# Swapping residues in a minibinder for interleukin 34

The target was interleukin 34 from Elasmobranchii, the sharks and rays.

Target sequence: MLRHSNRVIYFSLLGVLAVVYSQCVHLLELNSELQYGLRVRYLKDYFPVNYAVKVHYEDIYRTINVTRMQKRSFTEKDLKLLWVYINSQVLETVLEVLPQRHPSRAYVEGISTLFTYLRMDMEEMVDDIEDERVEEILYRISDMDEQSKNKSIRPKALFDNCYRVMKQLFHCNWRT

Starting binder: SKKELYQFLKRVVKRASKASGMDPEVRHAFLERLFKMYKSGASAEELVRSVEAFLRRNASPDAAADGFDEIRAYLRSQ

Predicted structure:
Amino acid sequence: MLRHSNRVIYFSLLGVLAVVYSQCVHLLELNSELQYGLRVRYLKDYFPVNYAVKVHYEDIYRTINVTRMQKRSFTEKDLKLLWVYINSQVLETVLEVLPQRHPSRAYVEGISTLFTYLRMDMEEMVDDIEDERVEEILYRISDMDEQSKNKSIRPKALFDNCYRVMKQLFHCNWRT
Amino acid sequence: SKKELYQFLKRVVKRASKASGMDPEVRHAFLERLFKMYKSGASAEELVRSVEAFLRRNASPDAAADGFDEIRAYLRSQ
């Protein structure tokens, strides 16, 4: 009772304390939604075999990309910021291909809401970006151009990338 | 350098925005526009003028005046 109620109340009451506690609370909820079985059900089983969505090059954000950027002195803070903004874009792209009646629509919308909260938590960090490489990527993502969506990828693969990079970058207590 | 000016101008905008209680959406939209001007090769004068116009339009009078003073002092130190 108290544990379940506190999570709901915690989300409702967080204004000032959002930076530390709400980020991991949101990420723990996201971790629950991104479990393998749910990704298979909603991002593979409800799609045609070999279905692919068109995305931007920058929307493909894998653990190998993060590792390479770390070696090129991208900060963990900036890589987390990119993760939030890239996946917000990915979710928007996936929602564009899901009609309202699609069985996966509510699942993807729920995850999109969690990313809205994560973006709100990071709003001030956007102002503090000093690395022009990060600014360039971020603002290029925000300038969506349909003709630059030239990469095909399966919906599940996008969410696999989301999940795996989350686990690499964030140090939440995933088991509890 | 022009990079240093750009980074300085971002700090001026952020400071004035906080002092004015500005809507974050207004600040972020302008900072994106400022970045695009900078990357497209806008001159130092163009960047300064853009920030001054933004402060005049969107910041409180006191915050705008402080921002103008900061910019003048920075340019003098060059």

Every structure and binding outcome here was predicted by computation, and none was measured.

## Trial 1: Aspartate in place of Glu32

The binder's Glu32 lay against the target's Tyr139 and hydrogen-bonded to its Ser142, close to the like-charged Asp143. With aspartate there, the predicted hold on the target loosened. The variant could not be placed reliably. Aspartate keeps the negative charge but is a carbon shorter, so it may have fallen short of the serine.

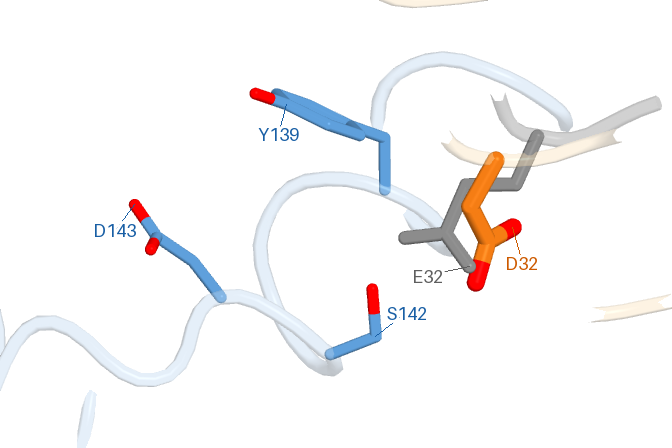
Aspartate in place of Glu32 near the target's Tyr139, Ser142 and Asp143, with the old side chain gray, the new one orange and target residues blue. Here and below, any dashes link polar atoms that lie close in one sampled model; the text follows the consensus of the predictions, so the two can differ.

## Trial 2: Threonine in place of His28

The binder's His28 rested on the target's Glu123 and hydrogen-bonded to its Asp127. The call for threonine was that predicted binding went down. No dependable binding position emerged, perhaps because threonine was too short to serve both residues.

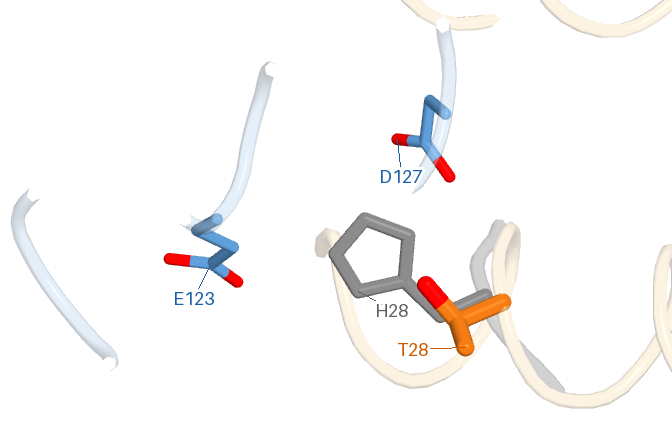
Threonine in place of His28, with the target's Glu123 and Asp127.

## Trial 3: Phenylalanine in place of Gln7

Gln7, on the binder's first helix, only grazed the target's Ile129, Glu130 and Glu135. Phenylalanine went in, and modelled affinity fell. The ring settled against the target's Glu130, but an exposed carboxylate is probably a poor partner for a hydrophobic group.

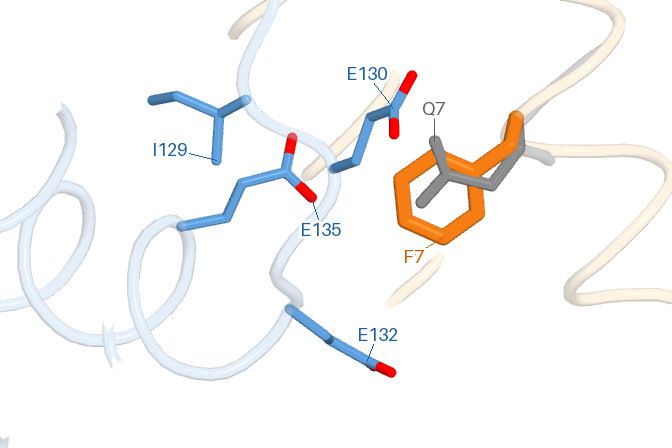
Phenylalanine in place of Gln7, with the target's Ile129, Glu130, Glu132 and Glu135.

## Trial 4: Asparagine in place of His28

This swap returned to the binder histidine that touched the target's Glu123 and Asp127. The modelled interface with asparagine was plausibly less stable. The new residue found no lasting partner, the binder's Pro24 came away from Glu123, and its Lys14 and Arg27 stopped packing against Asp127. The histidine ring may have helped seat its neighbours.

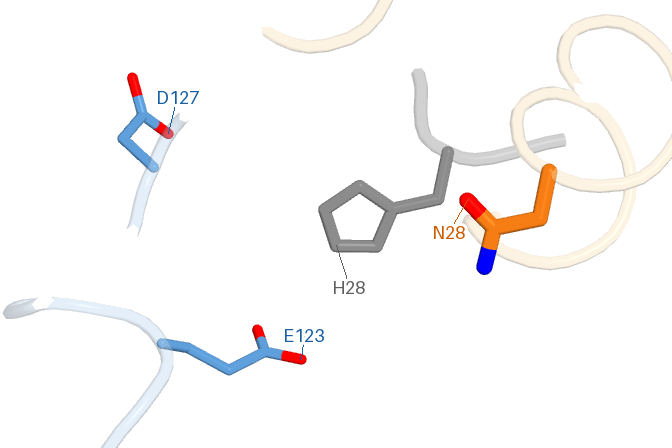
Asparagine in place of His28, with the target's Glu123 and Asp127.

## Trial 5: Threonine in place of Phe35

Phe35, on the binder's second helix, lay across the target's Glu135, Glu136 and Tyr139. The model suggested that threonine severely hindered recognition, and it gave no trustworthy arrangement of the complex. A small polar side chain probably could not fill the space left by the ring.

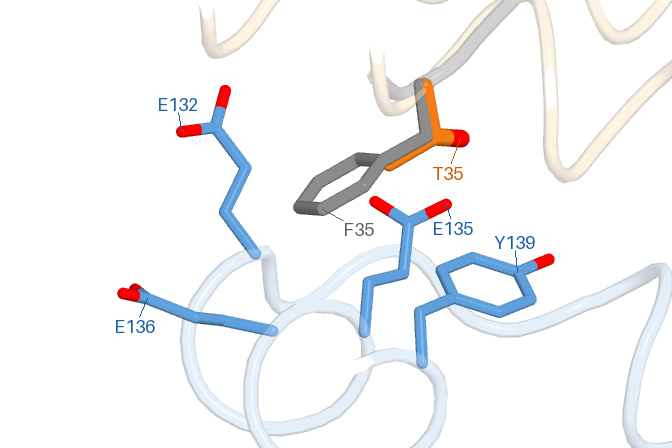
Threonine in place of Phe35, laid onto the template's pose, with the target's Glu132, Glu135, Glu136 and Tyr139.

## Trial 6: Tyrosines in place of Leu31 and Lys36

The binder's Leu31 brushed the target's Asp127 and Tyr139, while its Lys36 formed a salt bridge with the target's Asp143. With both swaps applied, predicted binding was enhanced, and this design became the template for what followed.

Tyr31 leaned on Asp127 and hydrogen-bonded to it, and Tyr36 traded the salt bridge for packing against Tyr139. The binder's Lys14, His28 and Phe35 picked up the target's Glu124, Val126 and Glu132, respectively. Its Arg27 stopped packing on Asp127, Phe35 left Tyr139, and Glu32 no longer sat close to Asp143. The rings may have filled out the interface, but neither swap could be credited alone.

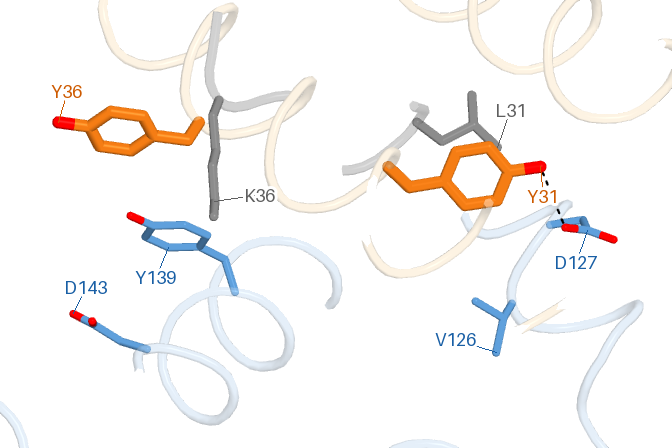
Tyrosines in place of Leu31 and Lys36, with the target's Val126, Asp127, Tyr139 and Asp143.

## Trial 7: Arginine in place of Lys39

In the new template, the binder's Lys39 made only glancing contact with the target's Glu132 and Glu136. Once arginine was present, the predicted hold tightened, and the swap was carried forward. Arg39 lay along Glu136 and formed a salt bridge with it, while the binder's Phe35 regained the target's Tyr139. Arginine's longer reach and broad charged tip likely suited the glutamate.

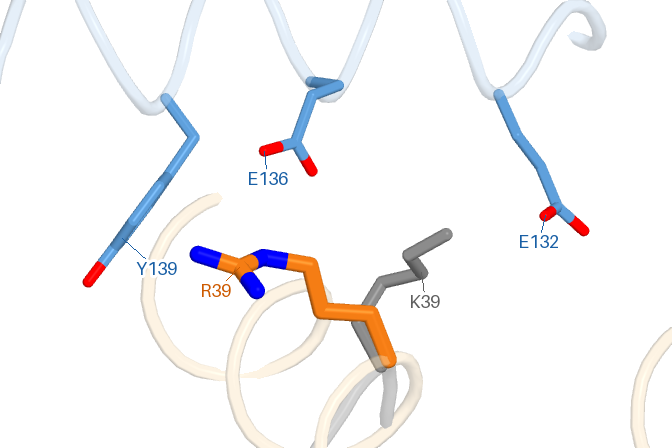
Arginine in place of Lys39, with the target's Glu132, Glu136 and Tyr139.

## Trial 8: Glycine in place of Lys18

The template's Lys18 formed a salt bridge with the target's Glu124. For glycine, the computed verdict was weaker binding. The position lost steady contact with the target. The missing charge pair probably mattered, and glycine also tends to destabilize helices.

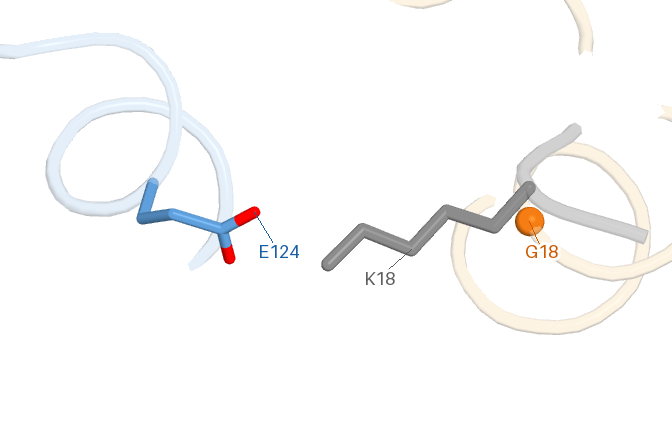
Glycine in place of Lys18, with the target's Glu124.

## Trial 9: Aspartate in place of Lys10

The binder's Lys10 hydrogen-bonded to the backbone of the target's Ile129 and formed a salt bridge with its Glu135. Aspartate reversed the charge, and predicted affinity fell sharply. The binder had no convincing placement. An acid here would likely repel Glu135 and could not donate the hydrogen bond.

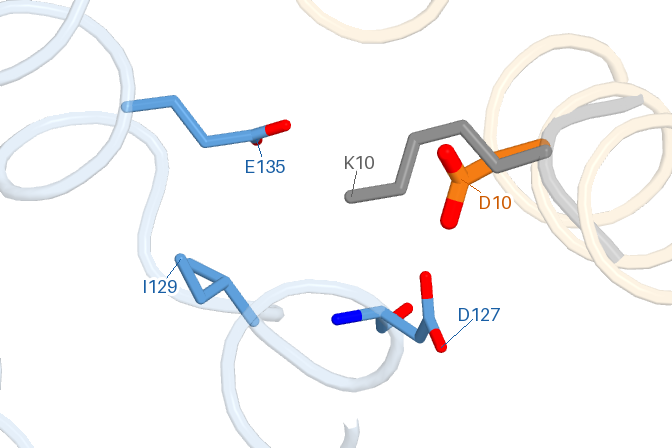
Aspartate in place of Lys10, laid onto the template's pose, with the target's Asp127, Ile129 and Glu135.

## Trial 10: Leucine in place of Lys10, arginine in place of Lys18

The binder's Lys10 held the target's Ile129 backbone and Glu135, and its Lys18 paired with the target's Glu124. After both swaps, the modelled interface was plausibly far less stable, and its geometry was uncertain. Leucine's lack of a charge or donor group was the likelier cause, since arginine preserved the charge at 18, but the two effects were not separated.

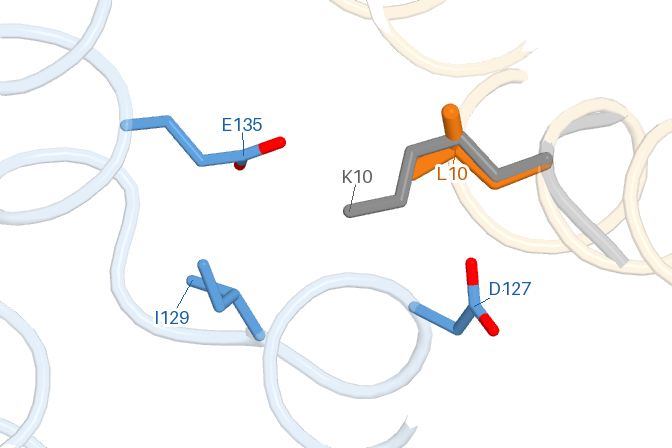
Leucine in place of Lys10, laid onto the template's pose, with the target's Asp127, Ile129 and Glu135.

## Trial 11: Histidine in place of Glu32

The template's Glu32 hydrogen-bonded to the target's Ser142. The model suggested that histidine enhanced recognition, so this variant became the template. His32 gave up that bond and nestled against the target's Leu138, Tyr139 and Met144. This largely hydrophobic patch seemed to prefer a mostly neutral ring to either glutamate or aspartate.

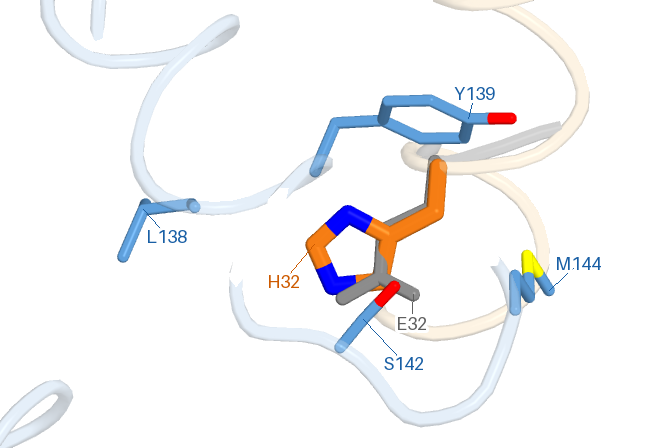
Histidine in place of Glu32, with the target's Leu138, Tyr139, Ser142 and Met144.

## Trial 12: Arginine in place of Pro24

Pro24, near the start of the binder's second helix, rested on the target's Glu123. With arginine swapped in, predicted binding was reduced. Arg24 still touched Glu123 but formed no salt bridge, and the binder's His32 lost the target's Met144. Proline's rigidity may have helped position the helix.

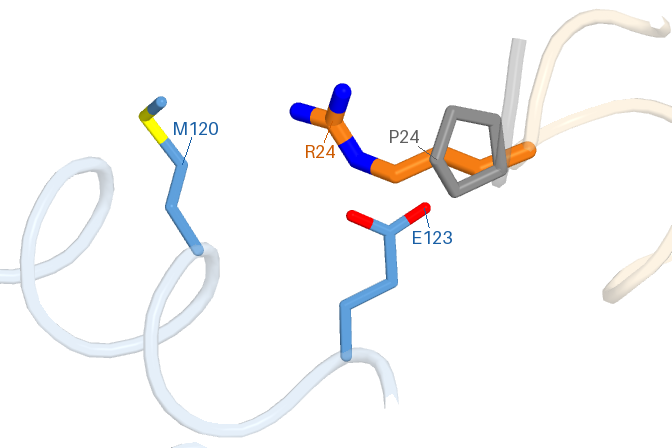
Arginine in place of Pro24, with the target's Met120 and Glu123.

## Trial 13: Arginine in place of His28

The template's His28 sat against the target's Glu123 and Val126 and hydrogen-bonded to its Asp127. With arginine present, the computed grip loosened. Arg28 merely skimmed the target's Tyr85, Glu123 and Val126, while the binder's His32 and Phe35 lost the target's Met144 and Glu132, respectively. Given the threonine and asparagine results, histidine's shape probably counted for more than polarity or charge.

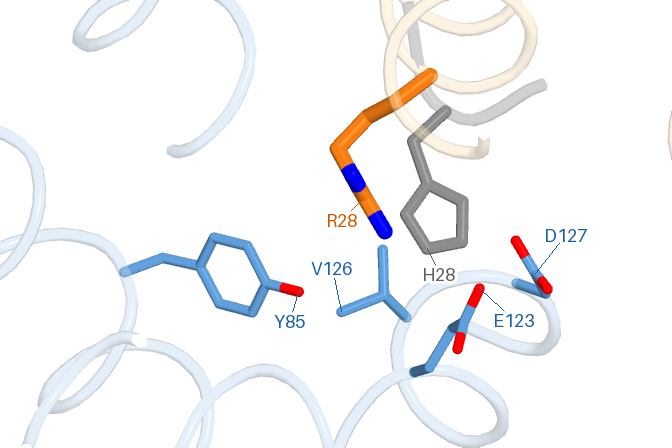
Arginine in place of His28, with the target's Tyr85, Glu123, Val126 and Asp127.

## Trial 14: Asparagine in place of Gln7, leucine in place of Arg39

The binder's Gln7 lightly touched the target's Ile129, Glu130 and Glu135. Its Arg39 lay against the target's Glu136 and Tyr139, forming a salt bridge with the glutamate despite the nearby positive Arg140. The call for this pair was that predicted binding went far down.

Asn7 made no consistent contact, Leu39 hardly reached the target's Glu132, and the binder's His32 lost the target's Met144. Removing arginine's charge and reach was probably the larger cost, though neither swap was tried alone.

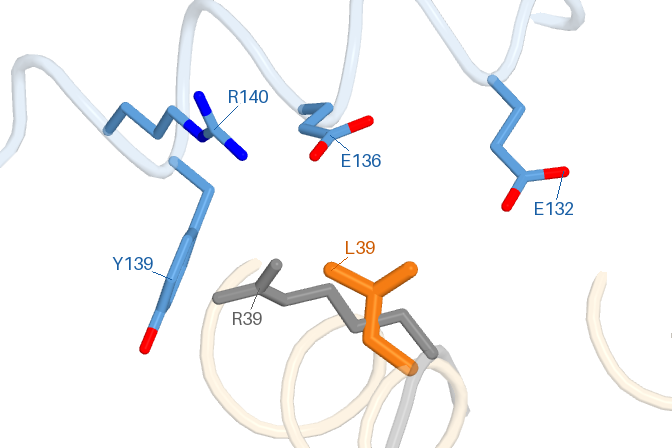
Leucine in place of Arg39, with the target's Glu132, Glu136, Tyr139 and Arg140.

## Trial 15: Histidine in place of Tyr36

The binder's Tyr36 leaned on the target's Tyr139. Histidine took its place, and modelled affinity held about steady. His36 kept that packing and added a hydrogen bond to Tyr139, so either ring seemed adequate. The template kept tyrosine.

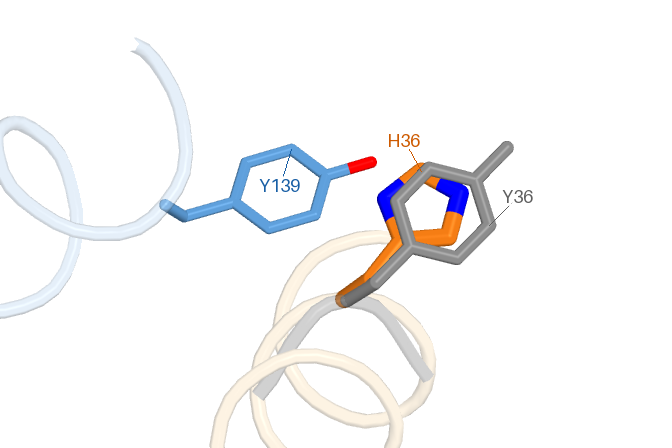
Histidine in place of Tyr36, with the target's Tyr139.

## Trial 16: Arginine in place of Lys10

The binder's Lys10 still linked the target's Ile129 backbone and Glu135. With arginine, the predicted interface was plausibly about as stable as before. Arg10 kept the salt bridge and moved its hydrogen bonding to the backbone of the target's Val126 and Asp127. Unlike aspartate or leucine, it offered a long, positive donor, which was probably what this position needed. The template kept lysine.

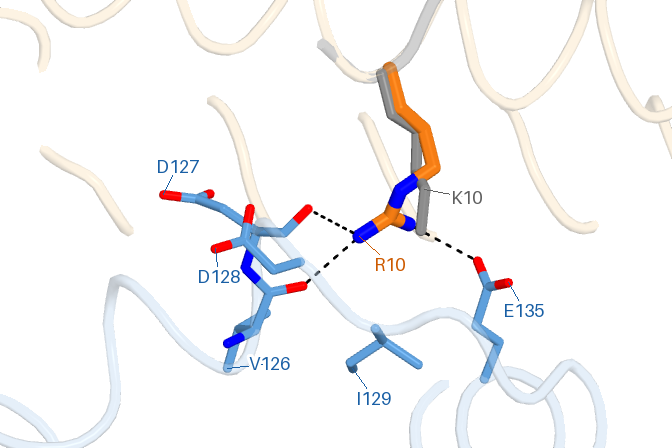
Arginine in place of Lys10, with the target's Val126, Asp127, Asp128, Ile129 and Glu135.

## Trial 17: Leucine in place of Gln7, tyrosine in place of Lys14

The binder's Gln7 grazed the target's Ile129, Glu130 and Glu135. Its Lys14 lay against the target's Asp127 and formed salt bridges with Glu124 and Asp128. The model suggested that the two swaps hindered recognition, and the template stayed unchanged.

Leu7 found no steady partner. Tyr14 stayed against Asp127 and hydrogen-bonded to Glu124, but the salt bridges were gone, and the binder's His32 slipped off the target's Met144. The lost charge may explain the result, although leucine could have contributed.

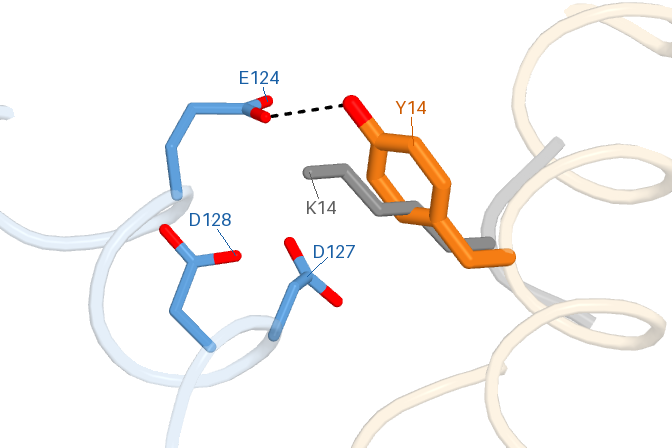
Tyrosine in place of Lys14, with the target's Glu124, Asp127 and Asp128.

## What this target wants from a binder

The best design came from trial 11 and carried Tyr31, His32, Tyr36 and Arg39. It was predicted to bind far better than the starting binder, with a confidently modelled interface.

Final binder: SKKELYQFLKRVVKRASKASGMDPEVRHAFYHRLFYMYRSGASAEELVRSVEAFLRRNASPDAAADGFDEIRAYLRSQ

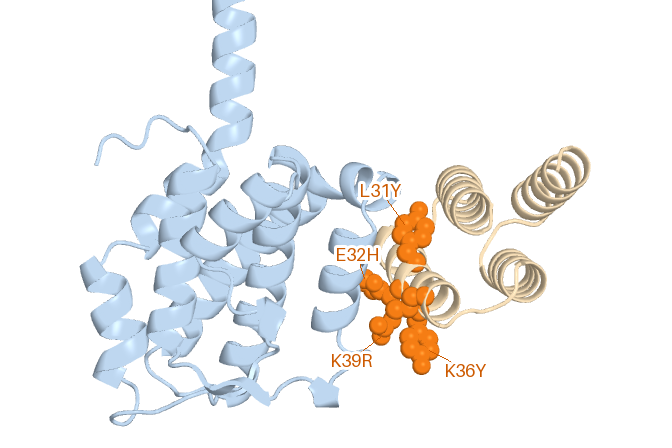
The final complex, with the target pale blue, the binder pale orange and the side chains that differ from the start as orange spheres.

The predictions favored long, positive side chains facing the target's acidic stretch from Glu123 to Glu136. On the binder, that meant lysine or arginine at 10, lysines at 14 and 18, and arginine at 39. The binder's Tyr6, Arg27 and Tyr38 engaged the target's Glu135, Asp127 and Glu132, respectively, but were never varied.

They also favored rings along the binder's second helix. His28 and Tyr31 hydrogen-bonded to the target's Asp127, His32 covered its Leu138, Tyr139 and Met144, and Phe35 spanned the surface from Glu132 to Tyr139. Tyrosine or histidine at 36 rested on Tyr139.

The predictions argued against an acid at binder positions 10 or 32, a small residue at 35, and glycine at 18. Designs that lost the positive charge at 10, 14 or 39 also fared worse, as did every tested replacement for Gln7, Pro24 or His28. Extra positive charge at 24 or 28 did not help, so the models favored charge where it could reach an acidic partner and well-fitting rings in between.